How can a nanobody bury greasy side chains on a surface ringed with acidic ones, which are costly to strip of water? That is the problem at this site on a Vibrio DUF2750 domain-containing protein. Nothing here is measured: all structures and effects on binding are model predictions.

Target: MSKLTSDVEQNLALFIQETKASELVWGLKNDEGWLACDSTEFENSEVMPFWSSEEEAKTHNVEEWADFEVLHIPLDIFVEDWLLTLAEDGVLIGANWNAQLDGKEIEPSDVAKLYLK

Starting nanobody: QVQLQESGGGLVQAGGSLRLSCAASEHILIITEMGWFRQAPGKEREFVAAIDLLDGKTYYADSVKGRFTISRDNAKRTQYLQMSSLKPEDTAVYYCAAIGMKITDGRGRETIYWGQGTQVTVSS

This is the structural model for those sequences.
Amino acid sequence: MSKLTSDVEQNLALFIQETKASELVWGLKNDEGWLACDSTEFENSEVMPFWSSEEEAKTHNVEEWADFEVLHIPLDIFVEDWLLTLAEDGVLIGANWNAQLDGKEIEPSDVAKLYLK
Amino acid sequence: QVQLQESGGGLVQAGGSLRLSCAASEHILIITEMGWFRQAPGKEREFVAAIDLLDGKTYYADSVKGRFTISRDNAKRTQYLQMSSLKPEDTAVYYCAAIGMKITDGRGRETIYWGQGTQVTVSS
Repeated sequence: MSKLTSDVEQNLALFIQETKASELVWGLKNDEGWLACDSTEFENSEVMPFWSSEEEAKTHNVEEWADFEVLHIPLDIFVEDWLLTLAEDGVLIGANWNAQLDGKEIEPSDVAKLYLK
Repeated sequence: QVQLQESGGGLVQAGGSLRLSCAASEHILIITEMGWFRQAPGKEREFVAAIDLLDGKTYYADSVKGRFTISRDNAKRTQYLQMSSLKPEDTAVYYCAAIGMKITDGRGRETIYWGQGTQVTVSS
């Protein structure tokens, strides 16, 4: 049962809250690699989506993403390695996109700041 | 290119211990798995041990199970191979390896990166 709504700011807050509690971040990966998408907001930019629970990530391995599996990333590795590297590569973060793929495309450095509190 | 740096190799008597260390360049690559391979003179490179950084599971070649332990310090981005009960047959160049991820053509693609190797010599 999904906790995500059309309120993308609430979904982002839930992302931070739940990943802090579980110390896990969830993403999608297939035989070709980890899921990335073209940005809908920024020309020539990539976005990598992540979810704060296995259940929310599983709502997305359907249709064109049906060949992806759900994997977790330890939070410390996500913040210390993934966010820094993705920032250097100019890749944005999609945090807790809902079932309609509504959600913000966020700079990794801005995501990292949310964990510093 | 990512450069992996091994350290801790050397000469040791049979039955002795060594600890190898390996670190990747800071902030250049997302790493999802790290491990060790070794190559003795005239032989093909063989797997020794690996650790999956996402789930923490460890894997060992049968020839080293119970004697070698792989571990990771995530804060230092350093992996370790603790080698105990060393045998002359363990003599080899030990290579650190990492599976790294980089965004390429709209996908987070994985590839293997290698260190330059460190010599371990076990005398009888």

Numbering runs sequentially along each chain rather than by an antibody scheme. Mutations are always in the binder, and each mutant is made from and compared with the current lead, initially the starting nanobody.

Would I30→W likely compromise the binder's hold on the target?

Result: Yes, it is predicted to do so severely. In CDR1, I30 rests against the target's helical W82, T85 and L86. With tryptophan, no reliable complex emerges, suggesting that the large ring does not fit there.

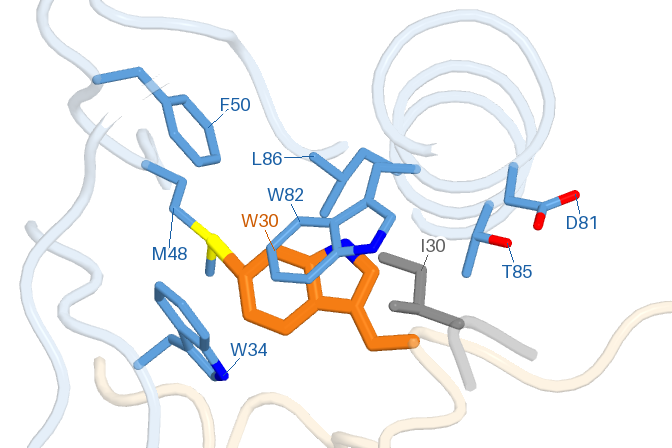
I30→W near target W82, T85 and L86, with the old side chain gray, the new one orange and target residues blue. Throughout, dashed lines are the polar contacts of just the one model drawn; the description keeps to bonds found in a majority of the models.

Might the I103→V mutant be expected to bind more poorly?

Result: No, it should bind better, and it becomes the current lead. This CDR3 residue keeps touching target V91 and trades M48 for E46, while binder H27 loses contact with target L84. Valine, one carbon smaller, may sit more easily on these strand and loop residues.

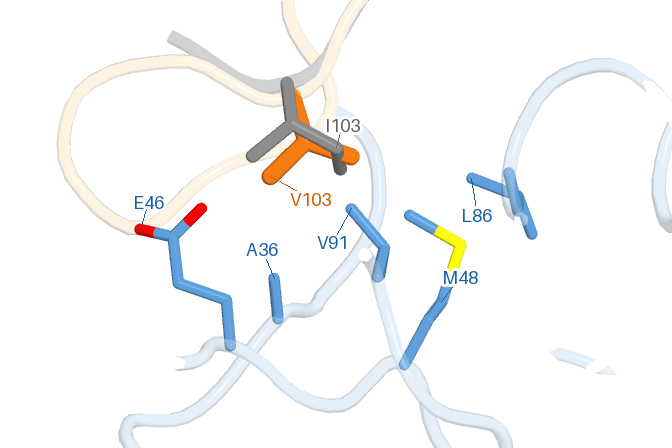
I103→V beside target E46, M48 and V91.

Does I28→Y + L54→V + V103→F leave binding intact?

Result: No, predicted binding is badly impaired, with no dependable docking. Binder I28 only grazes target T85, but L54 in CDR2 lies against target W34, I73 and P74. Shortening it could leave a gap, or phenylalanine could crowd target E46 and V91; the effects cannot be separated.

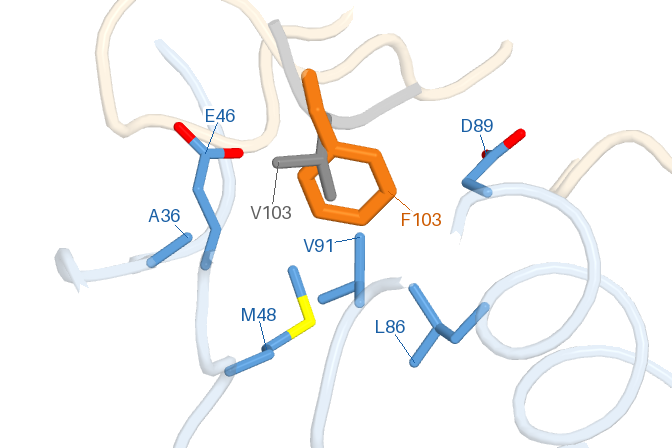
V103→F among target E46, M48 and V91.

Does the D105→A + R107→A + G108→P mutant still hold on as well as the current lead?

Result: No, its computed hold is far poorer, and its placement uncertain. Alanine cannot reproduce R107's salt bridge to target E32 or its hydrogen bond to N30. Proline lacks the backbone NH with which G108 may pair with target W34. Either could matter more than D105, which just brushes target E46.

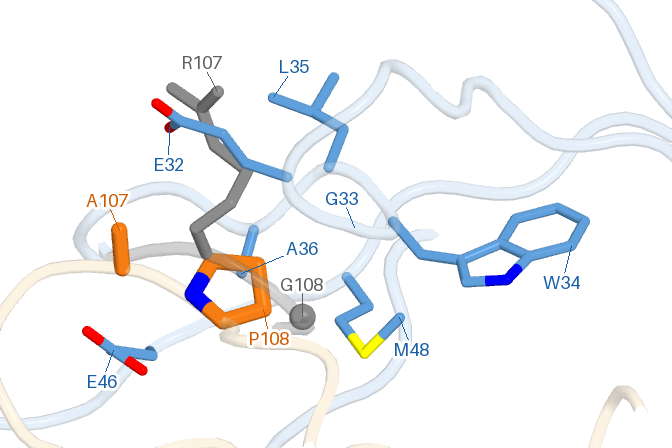
R107→A + G108→P along target E32, G33 and W34.

Does I28→V + D55→S + G108→K weaken the interaction?

Result: Yes, greatly in the model, which finds no convincing complex. Binder I28 and D55 scarcely reach target T85 and H72. Suspicion therefore falls on G108, whose close backbone pairing with target W34 may leave no room for lysine, though that mutation is not isolated.

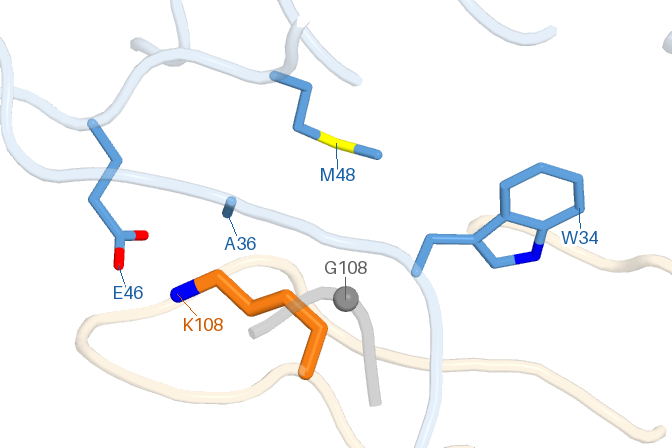
G108→K near target W34 and A36.

Is L54→I + V103→L + G106→M + E110→Y a good or bad idea for binding?

Result: Bad; predicted affinity drops sharply and the binding geometry is unresolved. Tyrosine cannot keep E110's salt bridge to target K29, methionine adds bulk where G106's backbone bonds to target E46, and two hydrophobic contact residues change shape. No single cause can be assigned.

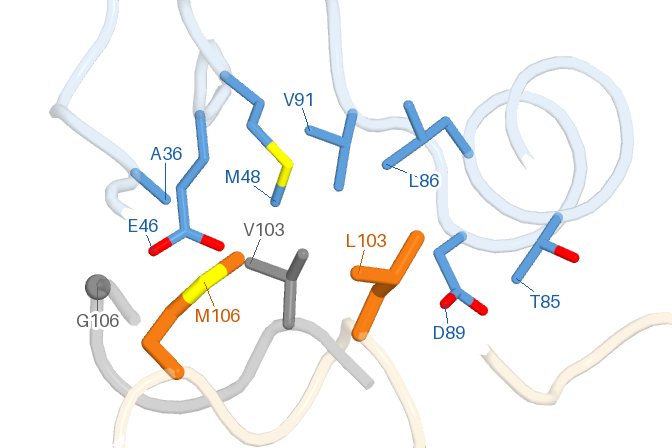
V103→L + G106→M near target A36, E46 and V91.

Would I30→W likely compromise the hold now that the current lead carries V103?

Result: Yes, the predicted loss is again large. Isoleucine's fit against target W82, T85 and L86 gives way to no trustworthy arrangement, so the CDR3 mutation apparently makes no room for tryptophan.

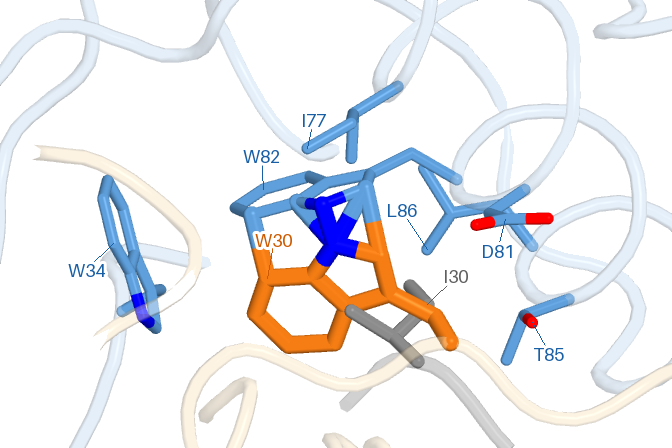
I30→W facing target W82, T85 and L86.

Might I30→V + G56→R + M101→F + D105→N be expected to bind more poorly?

Result: No, better binding is expected, and all four mutations enter the current lead. V30 keeps isoleucine's partners. Where glycine had no lasting contact, R56 in CDR2 lies on target P74 and forms a salt bridge with D76. F101 in CDR3 adds target W34 to methionine's partners, M48 and W82. N105 sheds a negative charge near target E46 and bonds to it through the backbone. Each is plausible, but this mutant cannot apportion credit.

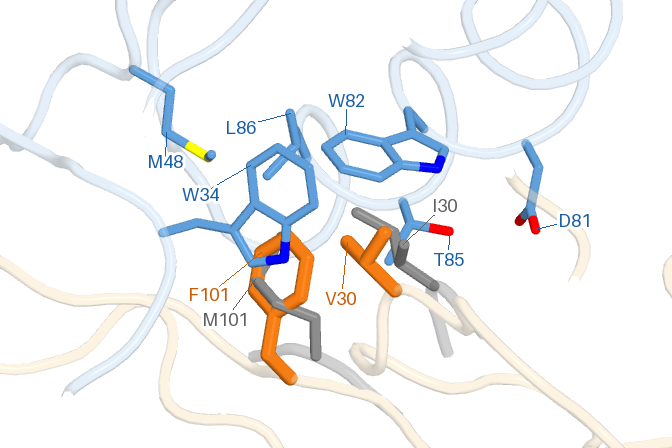
I30→V + M101→F around target W34, M48, W82 and L86.

Does L53→V leave binding intact?

Result: Yes, predicted binding is essentially untouched, and the current lead stays. Leucine skims target P74 and I77, whereas valine settles on I77. Neighboring binder L54 gains target P74 and W82 but loses I73, so contacts seem merely redistributed.

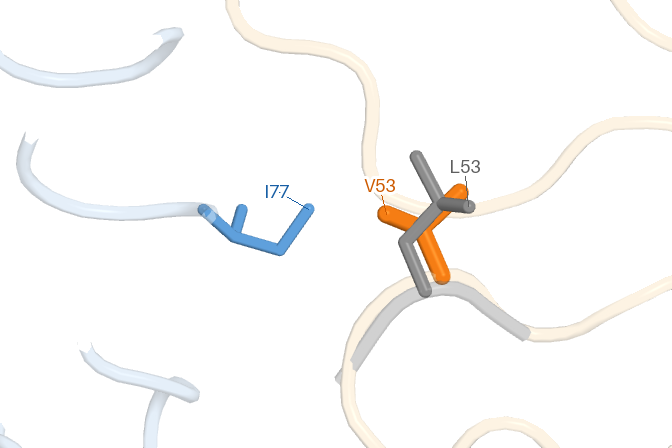
L53→V next to target I77.

Does the L29→F + D55→E + K102→Y mutant still hold on as well?

Result: Yes, and it is predicted to hold better, becoming the current lead. All three new side chains make only glancing contact: F29 with target D81 and T85, E55 with H72, and Y102 with D89, which lysine touched more firmly. The benefit may be indirect, since binder I31 gains a backbone hydrogen bond to target D81 and R107 regains contact with target W34.

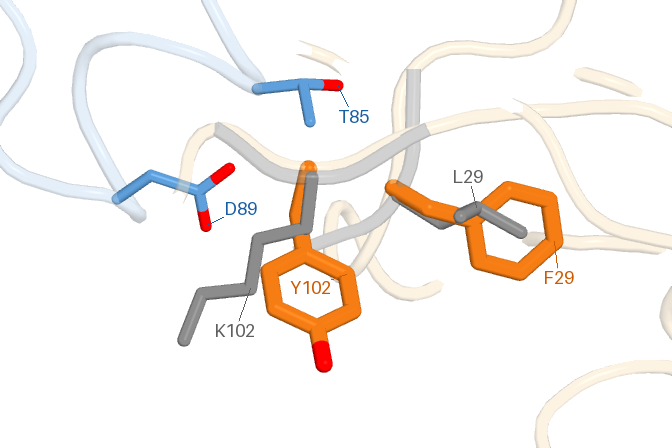
K102→Y + L29→F near target D89 and T85.

Does I31→G weaken the interaction?

Result: Yes, the modelled interaction is much weaker. The backbone bond to target D81 disappears, glycine only brushes target W82, and binder H27 lets go of target L84 and T85. Glycine's flexibility may loosen CDR1 as a whole.

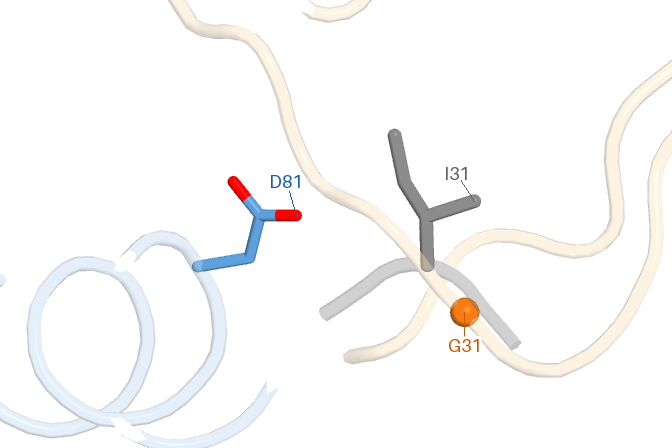
I31→G beside target D81.

Is G108→S a good or bad idea for binding?

Result: Bad; predicted binding drops. Serine touches target W34 and bonds to its backbone, but glycine's backbone-to-backbone pairing is gone. Binder G106 also loses its pairing with target A36, and R107 its bond to target N30. Despite some new contacts elsewhere, even a small side chain seems to unsettle this stretch, consistent with the proline and lysine mutants.

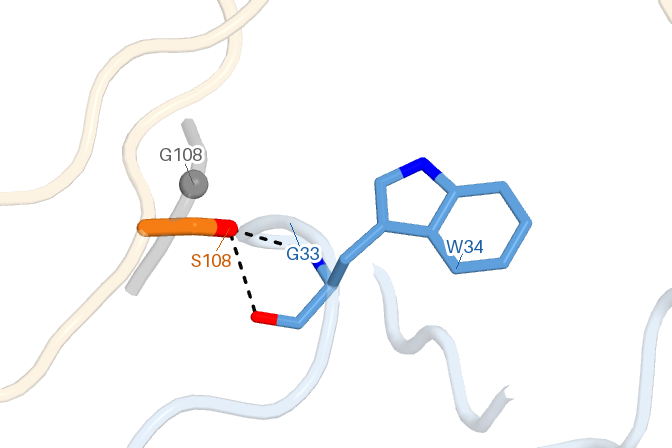
G108→S against target G33 and W34.

Would T104→K likely compromise the hold?

Result: Yes, a weaker hold is predicted. In CDR3, threonine hardly touches target E46. Lysine bonds to target D89 through its backbone but forms no salt bridge, while binder R107 loses target N30 and W34. Positive charge near acids is apparently not enough.

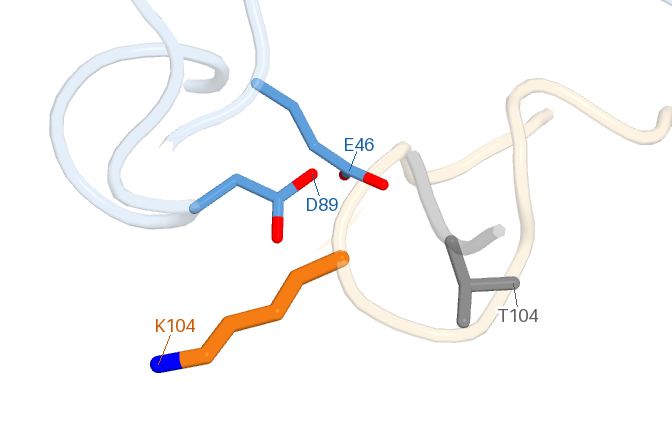
T104→K near target E46 and D89.

Might F101→M be expected to bind more poorly?

Result: Yes, much poorer binding is expected. Methionine keeps target W34, M48 and W82 and even adds L86, but binder H27 loses target L84 and T85. This reversal isolates phenylalanine's value in the current lead: a rigid ring probably fills the tryptophan-lined patch better than a flexible chain.

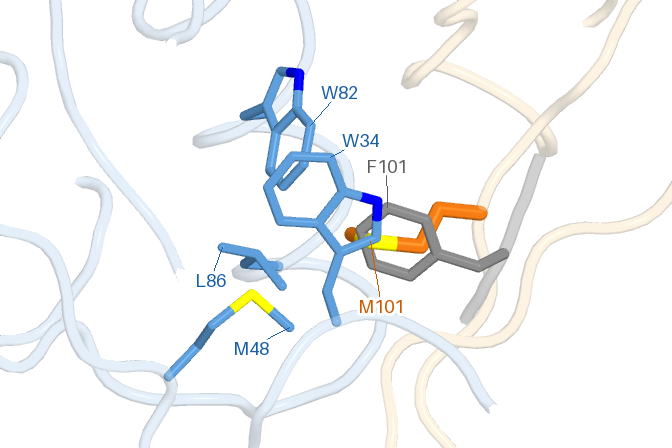
F101→M among target W34, M48, W82 and L86.

Does R109→T leave binding intact?

Result: Yes, computed binding is about the same, so the current lead is kept. This CDR3 arginine only skirts target E32 and G33; threonine bonds to E32's backbone. Binder N74 loses target I77, and I31 loses its bond to target D81, suggesting that this bond alone does not explain the cost of I31→G.

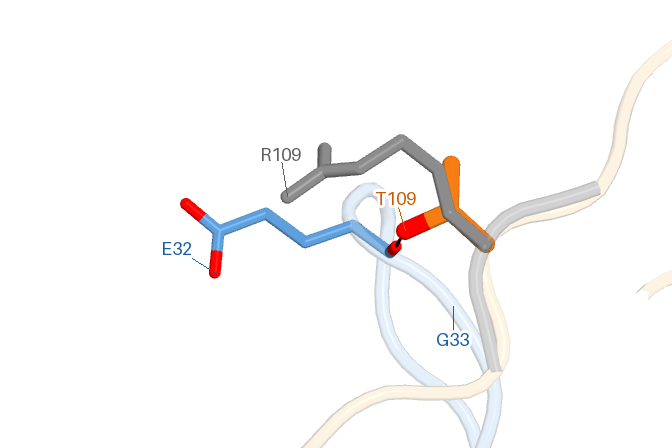
R109→T beside target E32 and G33.

Does the T32→W + L53→M + R56→L + N105→R mutant still hold on as well?

Result: No, it is predicted to hold far less well and cannot be placed with confidence. Leucine forfeits R56's salt bridge to target D76, and tryptophan adds bulk where T32 lightly meets target W34 and W82. Positions 53 and 105 have only marginal contacts, but no mutation is individually cleared or implicated.

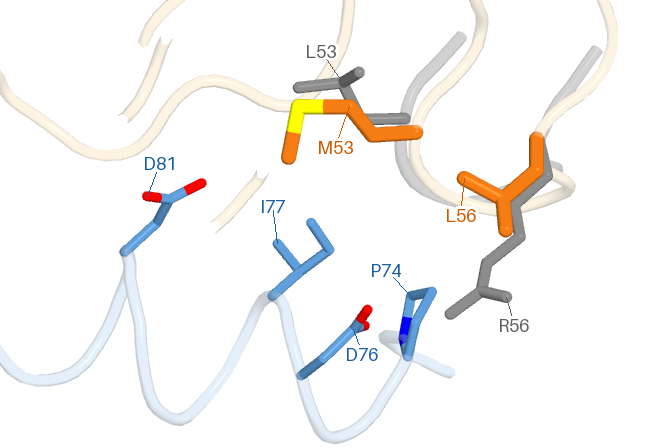
R56→L + L53→M near target P74, D76 and I77.

The best design overall carries L29→F + I30→V + D55→E + G56→R + M101→F + K102→Y + I103→V + D105→N. It is predicted to bind far better than the start, with a confidently modelled interface.

Final nanobody: QVQLQESGGGLVQAGGSLRLSCAASEHIFVITEMGWFRQAPGKEREFVAAIDLLERKTYYADSVKGRFTISRDNAKRTQYLQMSSLKPEDTAVYYCAAIGFYVTNGRGRETIYWGQGTQVTVSS

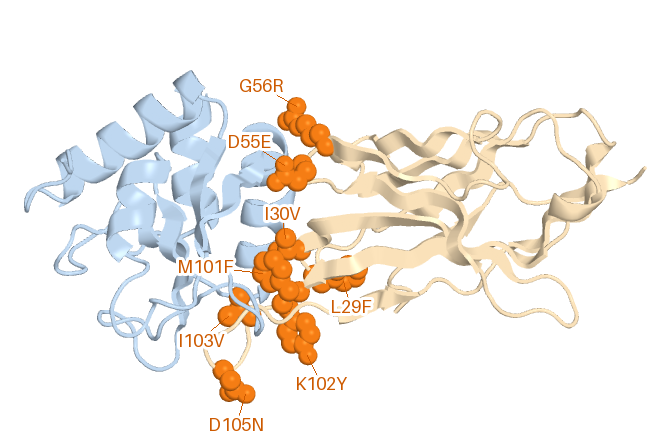
The final complex, with the target pale blue, the binder pale orange and side chains that differ from the start as orange spheres.

What does this target want? The predictions favor closely fitted hydrophobic residues: an aromatic ring at binder 101 against target W34, M48 and W82, and compact branched side chains at 30, against W82, T85 and L86, and at 103, against E46, M48 and V91. Binder L54 covers target W34 and I73, while H27 meets target L84 and T85, apparently supported by I31. Glycines at binder 106 and 108 pair with the backbone of target A36 and W34.

Around this core, the favored design matches charges: binder R56 with target D76, framework R77 with D81, R107 with E32, and E110 with K29, although none is tested alone. Positions 53 and 109 tolerate the single substitutions tried. The predictions argue against tryptophan at 30, glycine at 31, methionine at 101, lysine at 104 and added side chains at 108.